The binder covered two neighboring patches on a TlpA family protein disulfide reductase from a Myxococcales bacterium. One was a helical face with two valines set among charged side chains. The other was a methionine-bearing loop leading into a helix that began with arginine and tryptophan.

Target sequence: MSDPAPSPEPPPPNPAKPRKPPRPRWQRWLIDIGLVIGVLTVAQYWHRRNLTPADGRPAPQVTLHTLDGKPVTLADYRGKSLQLHFWATWCSVCKVEYGALNALHDSLGDDQALLAIVADGEDPAAIVRYAKEHDLRYPILLGNREALEAFGVSSFPTNFWVTPDGTLTGQDVGMSTRWGMRARMSCAGD

Starting minibinder, 94 residues: PSREDIIEMLRIGIIGLILLLEFIIANYVKSEEDMEEAREIMRDIERAIEMFHRIEKVEDEREFRRMARRLGRAEMRLGRRIIRFMMRLEREAA

Folding the sequences together gives this model.
Amino acid sequence: MSDPAPSPEPPPPNPAKPRKPPRPRWQRWLIDIGLVIGVLTVAQYWHRRNLTPADGRPAPQVTLHTLDGKPVTLADYRGKSLQLHFWATWCSVCKVEYGALNALHDSLGDDQALLAIVADGEDPAAIVRYAKEHDLRYPILLGNREALEAFGVSSFPTNFWVTPDGTLTGQDVGMSTRWGMRARMSCAGD
Amino acid sequence: PSREDIIEMLRIGIIGLILLLEFIIANYVKSEEDMEEAREIMRDIERAIEMFHRIEKVEDEREFRRMARRLGRAEMRLGRRIIRFMMRLEREAA
């Protein structure tokens, strides 16, 4: 009389499900590009509220001051295609744009100008130091409440494009591409 | 893509992160605890801005592309973190 077969071995552990291979490199690039586009689309939708129309009306007449106190008006720039860039030293988006604005400024011809209007310029000497620390090579003008109100600026950065005749032809809030800024400066105001 | 195209793509990515986080702060953040998390995310974005400025100055092409890829991956991680933050805030507001 023989006993039954020995106790069965414990069952082997369940094999782990095969892991899917990592996505190929080109597919990861497409996903990354899609995320960037999606983020930019949402940001643009939320920030593209136009409070000040750029439909060819005359640009508001305001007096601004250089960092050394000289008065400047937009009439001083008649005959030039003009980009007005409203910014502040505390504005994170503005900080990311310094290099692109320097490059734009360096590429401008005699018939074009970029003016960066700083909203938090209560102490002009502090703005001078800030510009040196961050290598800001483009002209900076001191903003004031009158100018911000006249243009309807309530968030930064905000850009306006002005024709040689002094009319508003474009605006954006929150972001401009390097290529878009150059295109708007070229022949948009003819 | 050219060096200048890569720089522009990185710049746009960082701007998008900032604008999205600002949107979330304005519309979803109500408590000081959630505001402090938003500040932590912003500090990480500020570090990305610093890295971006260093990349703008790199002259060696291989180092430039390596650093640019590293920043690009960090931007994607930050983007996902921001979206998860928003989704958590939406669930808590329900």
């Amino acid at each position: 009389m023989s006993d039954p077969a020995p106790s069965p071995e414990p069952p082997p552990p369940n094999p782990a499900k095969p892991r899917k291979p990592p996505r190929p490199r080109w597919q990861r690039w497409l996903i990354d590009i899609g995320l960037v586009i999606g983020v930019l689309t949402v940001a643009q939708y939320w920030h593209r509220r136009n409070l000040t129309p750029a439909d060819g009306r005359p640009a508001p007449q305001v007096t601004l001051h250089t960092l050394d106190g000289k008065p400047v008006t937009l009439a001083d720039y008649r005959g030039k295609s003009l980009q007005l860039h409203f910014w502040a030293t505390w504005c994170s988006v503005c900080k990311v744009e310094y290099g692109a604005l320097n490059a734009l400024h360096d590429s401008l011809g005699d018939d074009q100008a970029l003016l960066a209007i700083v909203a938090d310029g209560e102490d002009p000497a502090a703005i001078v130091r800030y510009a040196k620390e961050h290598d800001l090579r483009y002209p900076i003008l001191l903003g004031n409440r009158e100018a911000l109100e006249a243009f309807g600026v309530s968030s930064f950065p905000t850009n306006f494009w002005v024709t040689p005749d002094g009319t508003l032809t474009g605006q954006d809030v929150g972001m401009s591409t390097r290529w878009g800024m150059r295109a708007r400066m070229s022949c948009a105001g003819d | 893509p050219s060096r200048e195209d890569i720089i522009e793509m990185l710049r746009i990515g960082i701007i998008g992160l900032i604008l999205l986080l600002e949107f979330i702060i304005a519309n979803y953040v109500k408590s000081e605890e959630d505001m402090e998390e938003a500040r932590e995310i912003m500090r990480d974005i500020e570090r990305a801005i610093e890295m971006f400025h260093r990349i703008e100055k790199v002259e060696d092409e291989r180092e430039f592309r390596r650093m640019a890829r590293r920043l690009g991956r960090a931007e994607m991680r930050l983007g996902r973190r921001i979206i998860r933050f928003m989704m958590r805030l939406e669930r808590e507001a329900a």

The binder's first helix lay across target Val93, Val96 and Met175 and reached Arg178, while its second helix met target Ser92, Lys95 and Val96. All structures and effects on binding here were computed predictions, not measurements. Each variant was compared with its parent, the best design up to that point.

The first variant put aspartate in place of Glu8 and glycine in place of Ala94, and it ranked better. On the first helix, Glu8 had rested against target Arg178 and Trp179 and hydrogen-bonded to the arginine's backbone. The shorter aspartate formed a salt bridge with that arginine, while binder Arg11 lost its polar links to target Glu97 and Ser176. Binder position 94 made no lasting contact, so Asp8 was the likelier contributor, although it was not tested alone. Both mutations were kept.

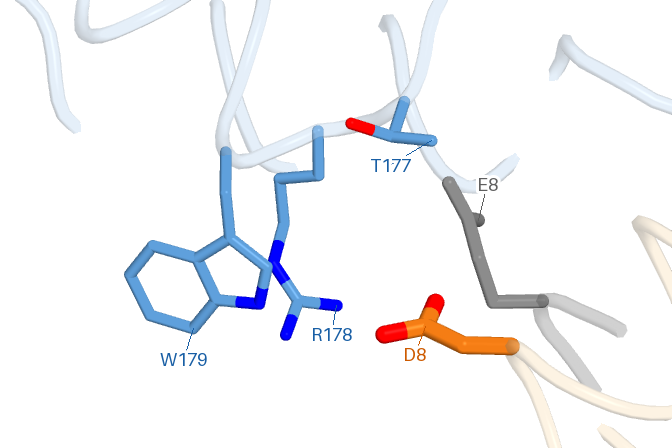
Aspartate (orange) in place of Glu8 (gray), with target Thr177, Arg178 and Trp179 in blue. Throughout, dashed lines are the polar contacts of just the one model drawn; the text counts only contacts that most of the models share.

With proline in place of Arg11 and valine in place of Ile12, predicted affinity was lower. Arg11 had lain against target Val96 and bonded to its backbone, whereas proline only grazed it. Val12 picked up target Met175, but binder Phe52 lost Val96. Proline lacks a backbone amide hydrogen and may have disturbed the first helix. The parent was retained.

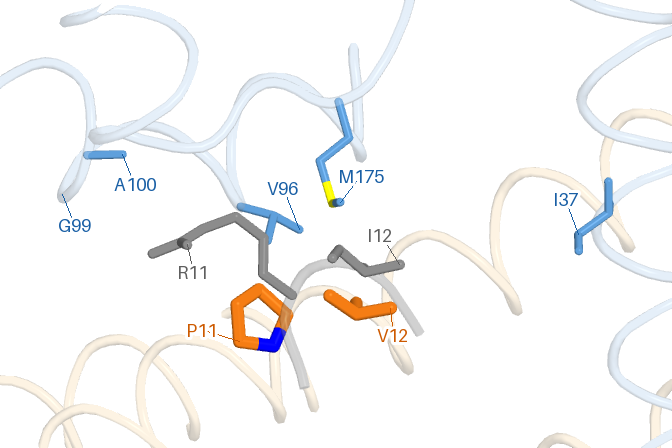
Proline in place of Arg11 and valine in place of Ile12, with target Val96, Ala100 and Met175.

Leucine in place of Arg11, tyrosine in place of Leu19 and leucine in place of Phe52 were together predicted to strengthen binding. Leu11 traded the backbone bond for packing against target Val96 and Glu97. Tyr19 kept leucine's contact with target Val93, reached Leu40 and hydrogen-bonded to the backbone of Gly174, which a leucine side chain cannot do. Leu52, on the second helix, largely withdrew from target Val96. Elsewhere, binder Glu4 paired with target Arg182, and binder Asp8 bonded to the backbone of target Arg178. The first helix was plausibly now pinned at two separate points, and all three mutations went forward.

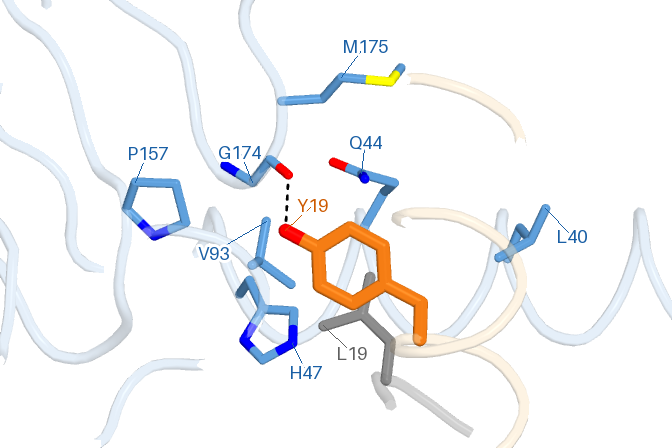
Tyrosine in place of Leu19, with target Leu40, Val93, Gly174 and Met175.

A variant with valine in place of Ile18, threonine in place of Tyr19 and leucine in place of Ile49 ranked far worse and was dropped. In the parent, Ile18 covered target Ser92 and Val93, and Ile49 covered target Lys95 and Val96. The variant could not be placed reliably, so its contacts were unknown, but threonine was probably too short to reach target Gly174.

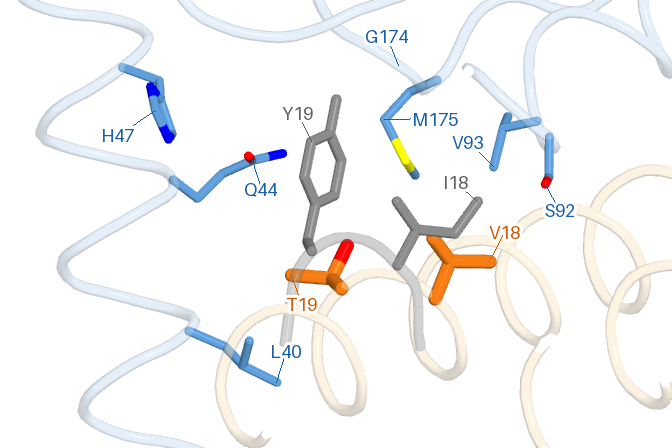
Threonine in place of Tyr19 and valine in place of Ile18, with target Ser92, Val93 and Gly174.

Aspartate in place of Tyr19, with asparagine in place of Ile83, gave far lower predicted affinity. No trustworthy arrangement emerged. Aspartate would have exchanged an aromatic ring for a charge beside nonpolar target Val93. Ile83, on the third helix, had no regular target contact, though an effect on the binder's fold remained possible.

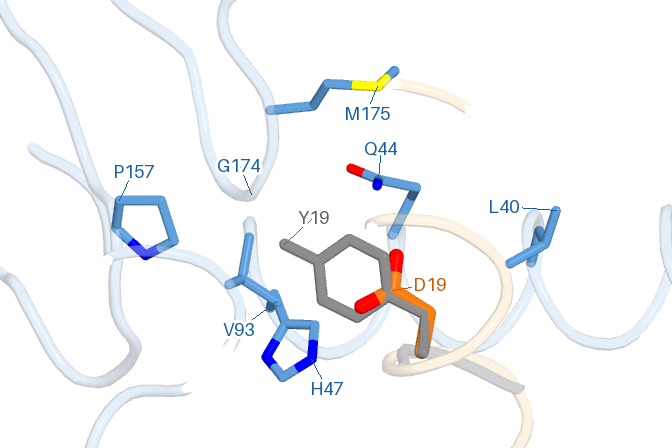
Aspartate in place of Tyr19, overlaid on the parent's pose, with target Val93, Pro157 and Gly174.

Valine in place of Glu4 and glutamine in place of Asp8 were predicted to weaken binding greatly. Glu4 had paired with target Arg182, and Asp8 had accepted backbone hydrogen bonds from target Arg178 and Trp179. The new binding mode was uncertain. A carboxylate suits both arginines and the exposed amides at the start of a helix, so removing two probably spoiled that match.

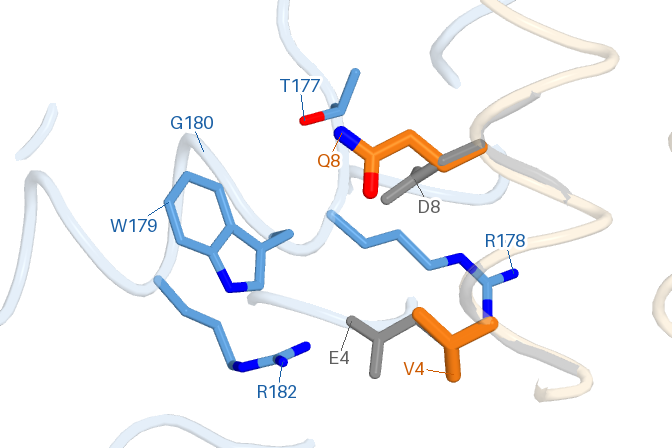
Glutamine in place of Asp8 and valine in place of Glu4, on the parent's pose, with target Arg178, Trp179 and Arg182.

Next came asparagine in place of Tyr19 and isoleucine in place of Phe23, which ranked far worse. Phe23 had made no consistent target contact, and the variant had no dependable placement. Asparagine can donate a hydrogen bond, but presumably lacked the reach to span target Val93 and Gly174.

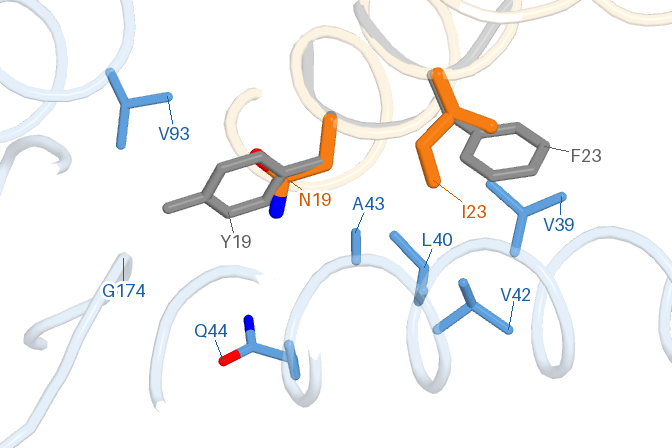
Asparagine in place of Tyr19 and isoleucine in place of Phe23, on the parent's pose, with target Ala43, Val93 and Gly174.

For glutamine in place of Asp8, tyrosine in place of Leu11 and phenylalanine in place of Ile12, predicted affinity was much lower. The rings added contacts: Tyr11 hydrogen-bonded to target Glu97 and Ser176, and Phe12 reached target Leu40. However, Gln8 merely leaned on target Trp179, without aspartate's backbone bonds, and binder Tyr19 lost its bond to target Gly174. Extra bulk may have shifted the helix off those anchors, or losing the acid may have been enough.

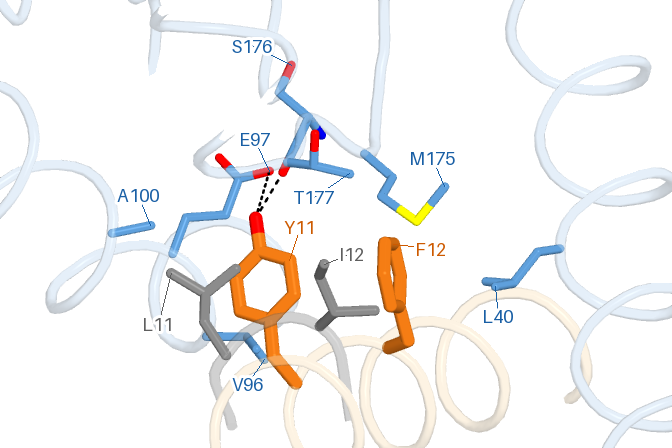
Tyrosine in place of Leu11 and phenylalanine in place of Ile12, with target Leu40, Glu97, Met175 and Ser176.

Glutamine in place of Glu4, combined with leucine in place of Met86, ranked far worse. The complex was too uncertain to interpret. Neutral glutamine could not have kept the salt bridge to target Arg182, which suggested that charge mattered here. Met86 had not engaged the target, but its share of the loss was unknown.

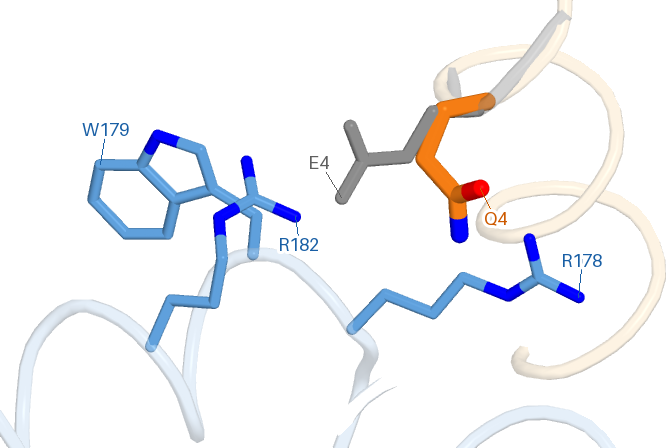
Glutamine in place of Glu4, overlaid on the parent's pose, with target Arg178, Trp179 and Arg182.

Aspartate in place of Glu4 and serine in place of Ile18 were predicted to weaken binding sharply. There was no reliable pose to inspect. Aspartate preserved the charge, whereas small, polar serine would have removed isoleucine's hydrophobic cover over target Val93, making it the stronger suspect.

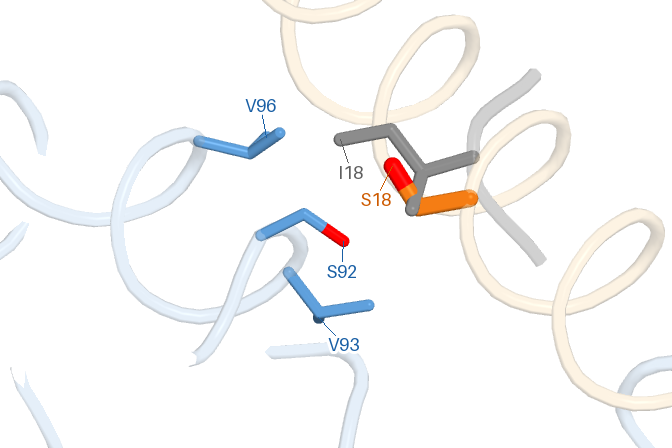
Serine in place of Ile18, with target Ser92, Val93 and Val96.

On the second helix, glutamine in place of Glu46, leucine in place of Ile49 and aspartate in place of His53 ranked far worse. All three original residues had engaged target Lys95, through a salt bridge, packing and a backbone hydrogen bond respectively. The variant's position was unresolved, and no single mutation could be blamed. The parent was still the third variant.

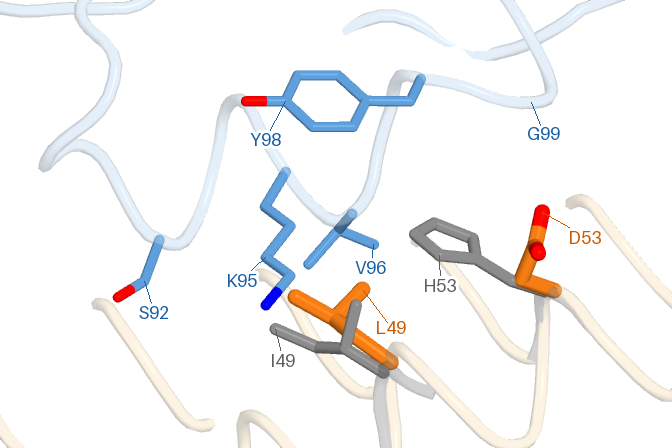
Leucine in place of Ile49 and aspartate in place of His53, on the parent's pose, with target Lys95, Val96 and Tyr98.

With aspartate in place of Glu4 and phenylalanine in place of Leu20, predicted affinity was higher. Asp4 formed salt bridges with both target Arg178 and Arg182, where glutamate had bridged only the latter. Binder position 20 shifted its contact from target Val39 to Leu35. Either mutation could have helped, and both were kept. The result also pointed to Ser18 as the likely problem in the earlier Asp4 variant.

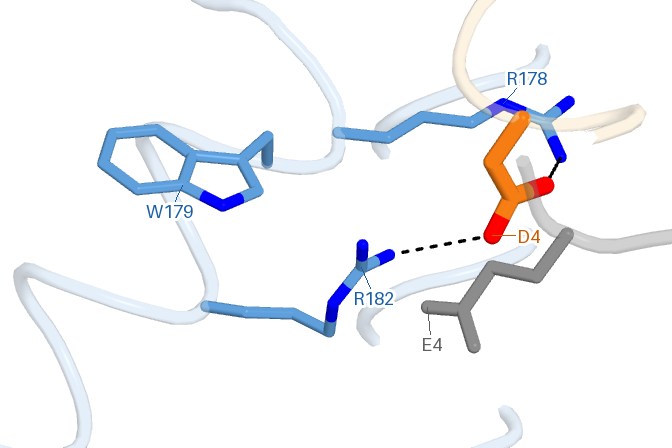
Aspartate in place of Glu4, with target Arg178, Trp179 and Arg182.

Leucine in place of Ile7, leucine in place of Ile14 and serine in place of Ile83 ranked better and gave the next parent. Leu7 still touched target Arg178, Leu14 still touched target Val96, and Ser83 stayed off the interface. Binder Leu11 gained target Met175, perhaps reflecting a closer fit, but the contacts otherwise explained little.

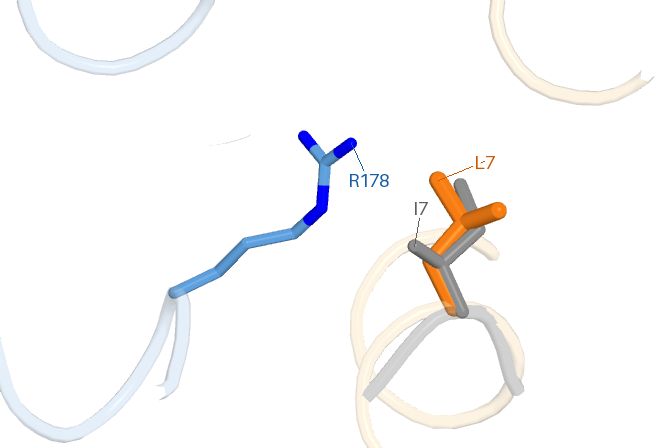
Leucine in place of Ile7, with target Arg178.

Alanine in place of Ile12 and glycine in place of Tyr19 lowered predicted affinity steeply. Ile12 had lain against target Met175 and Thr177, and Tyr19 against target Val93 and Gly174. No credible placement was found, probably because the two truncations removed much of the grip on that loop. The parent stood.

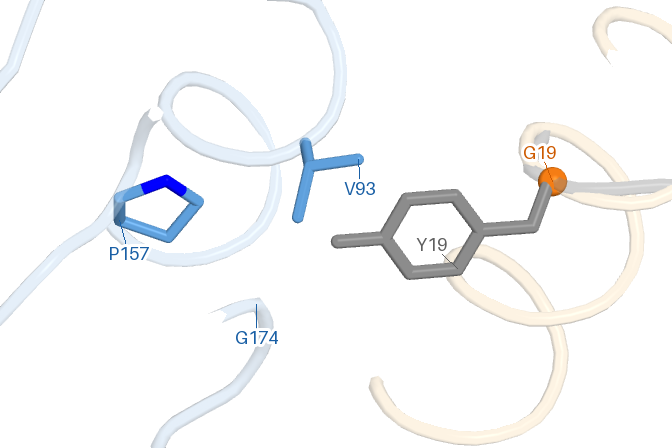
Glycine in place of Tyr19, overlaid on the parent's pose, with target Val93, Pro157 and Gly174.

Isoleucine in place of Leu7, with glycine in place of Tyr19, ranked far worse. Ile7 still met target Arg178, but Gly19 made no lasting contact, and binder Leu11 and Ile15 lost target Met175 and Glu97 respectively. Since earlier parents had tolerated Ile7, the missing tyrosine was the likely cause.

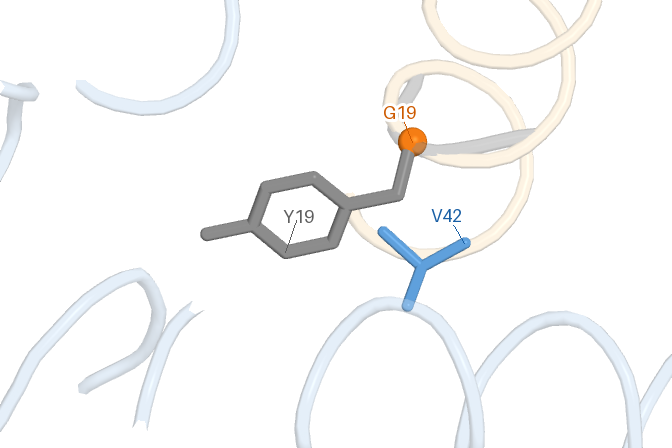
Glycine in place of Tyr19, with the parent overlaid on the variant's pose and target Val42 drawn.

The best design was the thirteenth variant, which ranked far better than the start and had a confidently predicted interface. It carried Asp4, Leu7, Asp8, Leu11, Leu14, Tyr19, Phe20, Leu52, Ser83 and Gly94.

Final sequence: PSRDDILDMLLIGLIGLIYFLEFIIANYVKSEEDMEEAREIMRDIERAIEMLHRIEKVEDEREFRRMARRLGRAEMRLGRRISRFMMRLEREAG

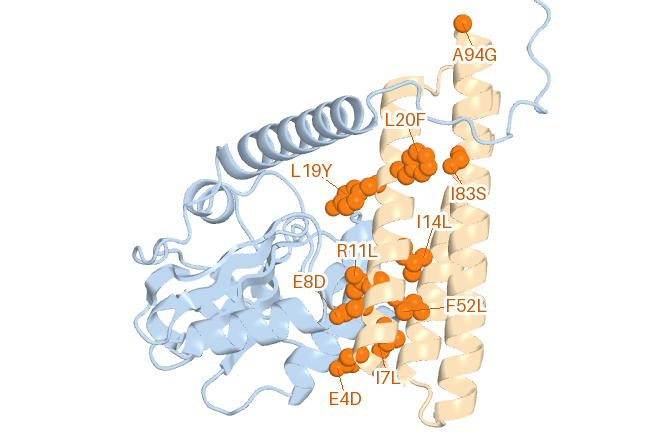
The final complex, with the target pale blue, the binder pale orange and side chains that differ from the start as orange spheres.

The predictions favored a first helix with a hydrophobic middle between two polar anchors. At one end, aspartates at binder positions 4 and 8 met the charge and backbone around target Arg178. At the other, Tyr19 covered target Val93 and bonded to Gly174. Between them, leucine or isoleucine at 11, 12, 14, 15 and 18 covered target Val93, Val96 and Met175, while binder Glu46, Ile49 and His53 held target Lys95 from the second helix.

Every variant that replaced Tyr19 or neutralized position 4 or 8 ranked far worse. Also disfavored were proline at 11, paired aromatics at 11 and 12, smaller residues at 18 and reworking the trio around target Lys95, although each was tried only in a variant with several mutations.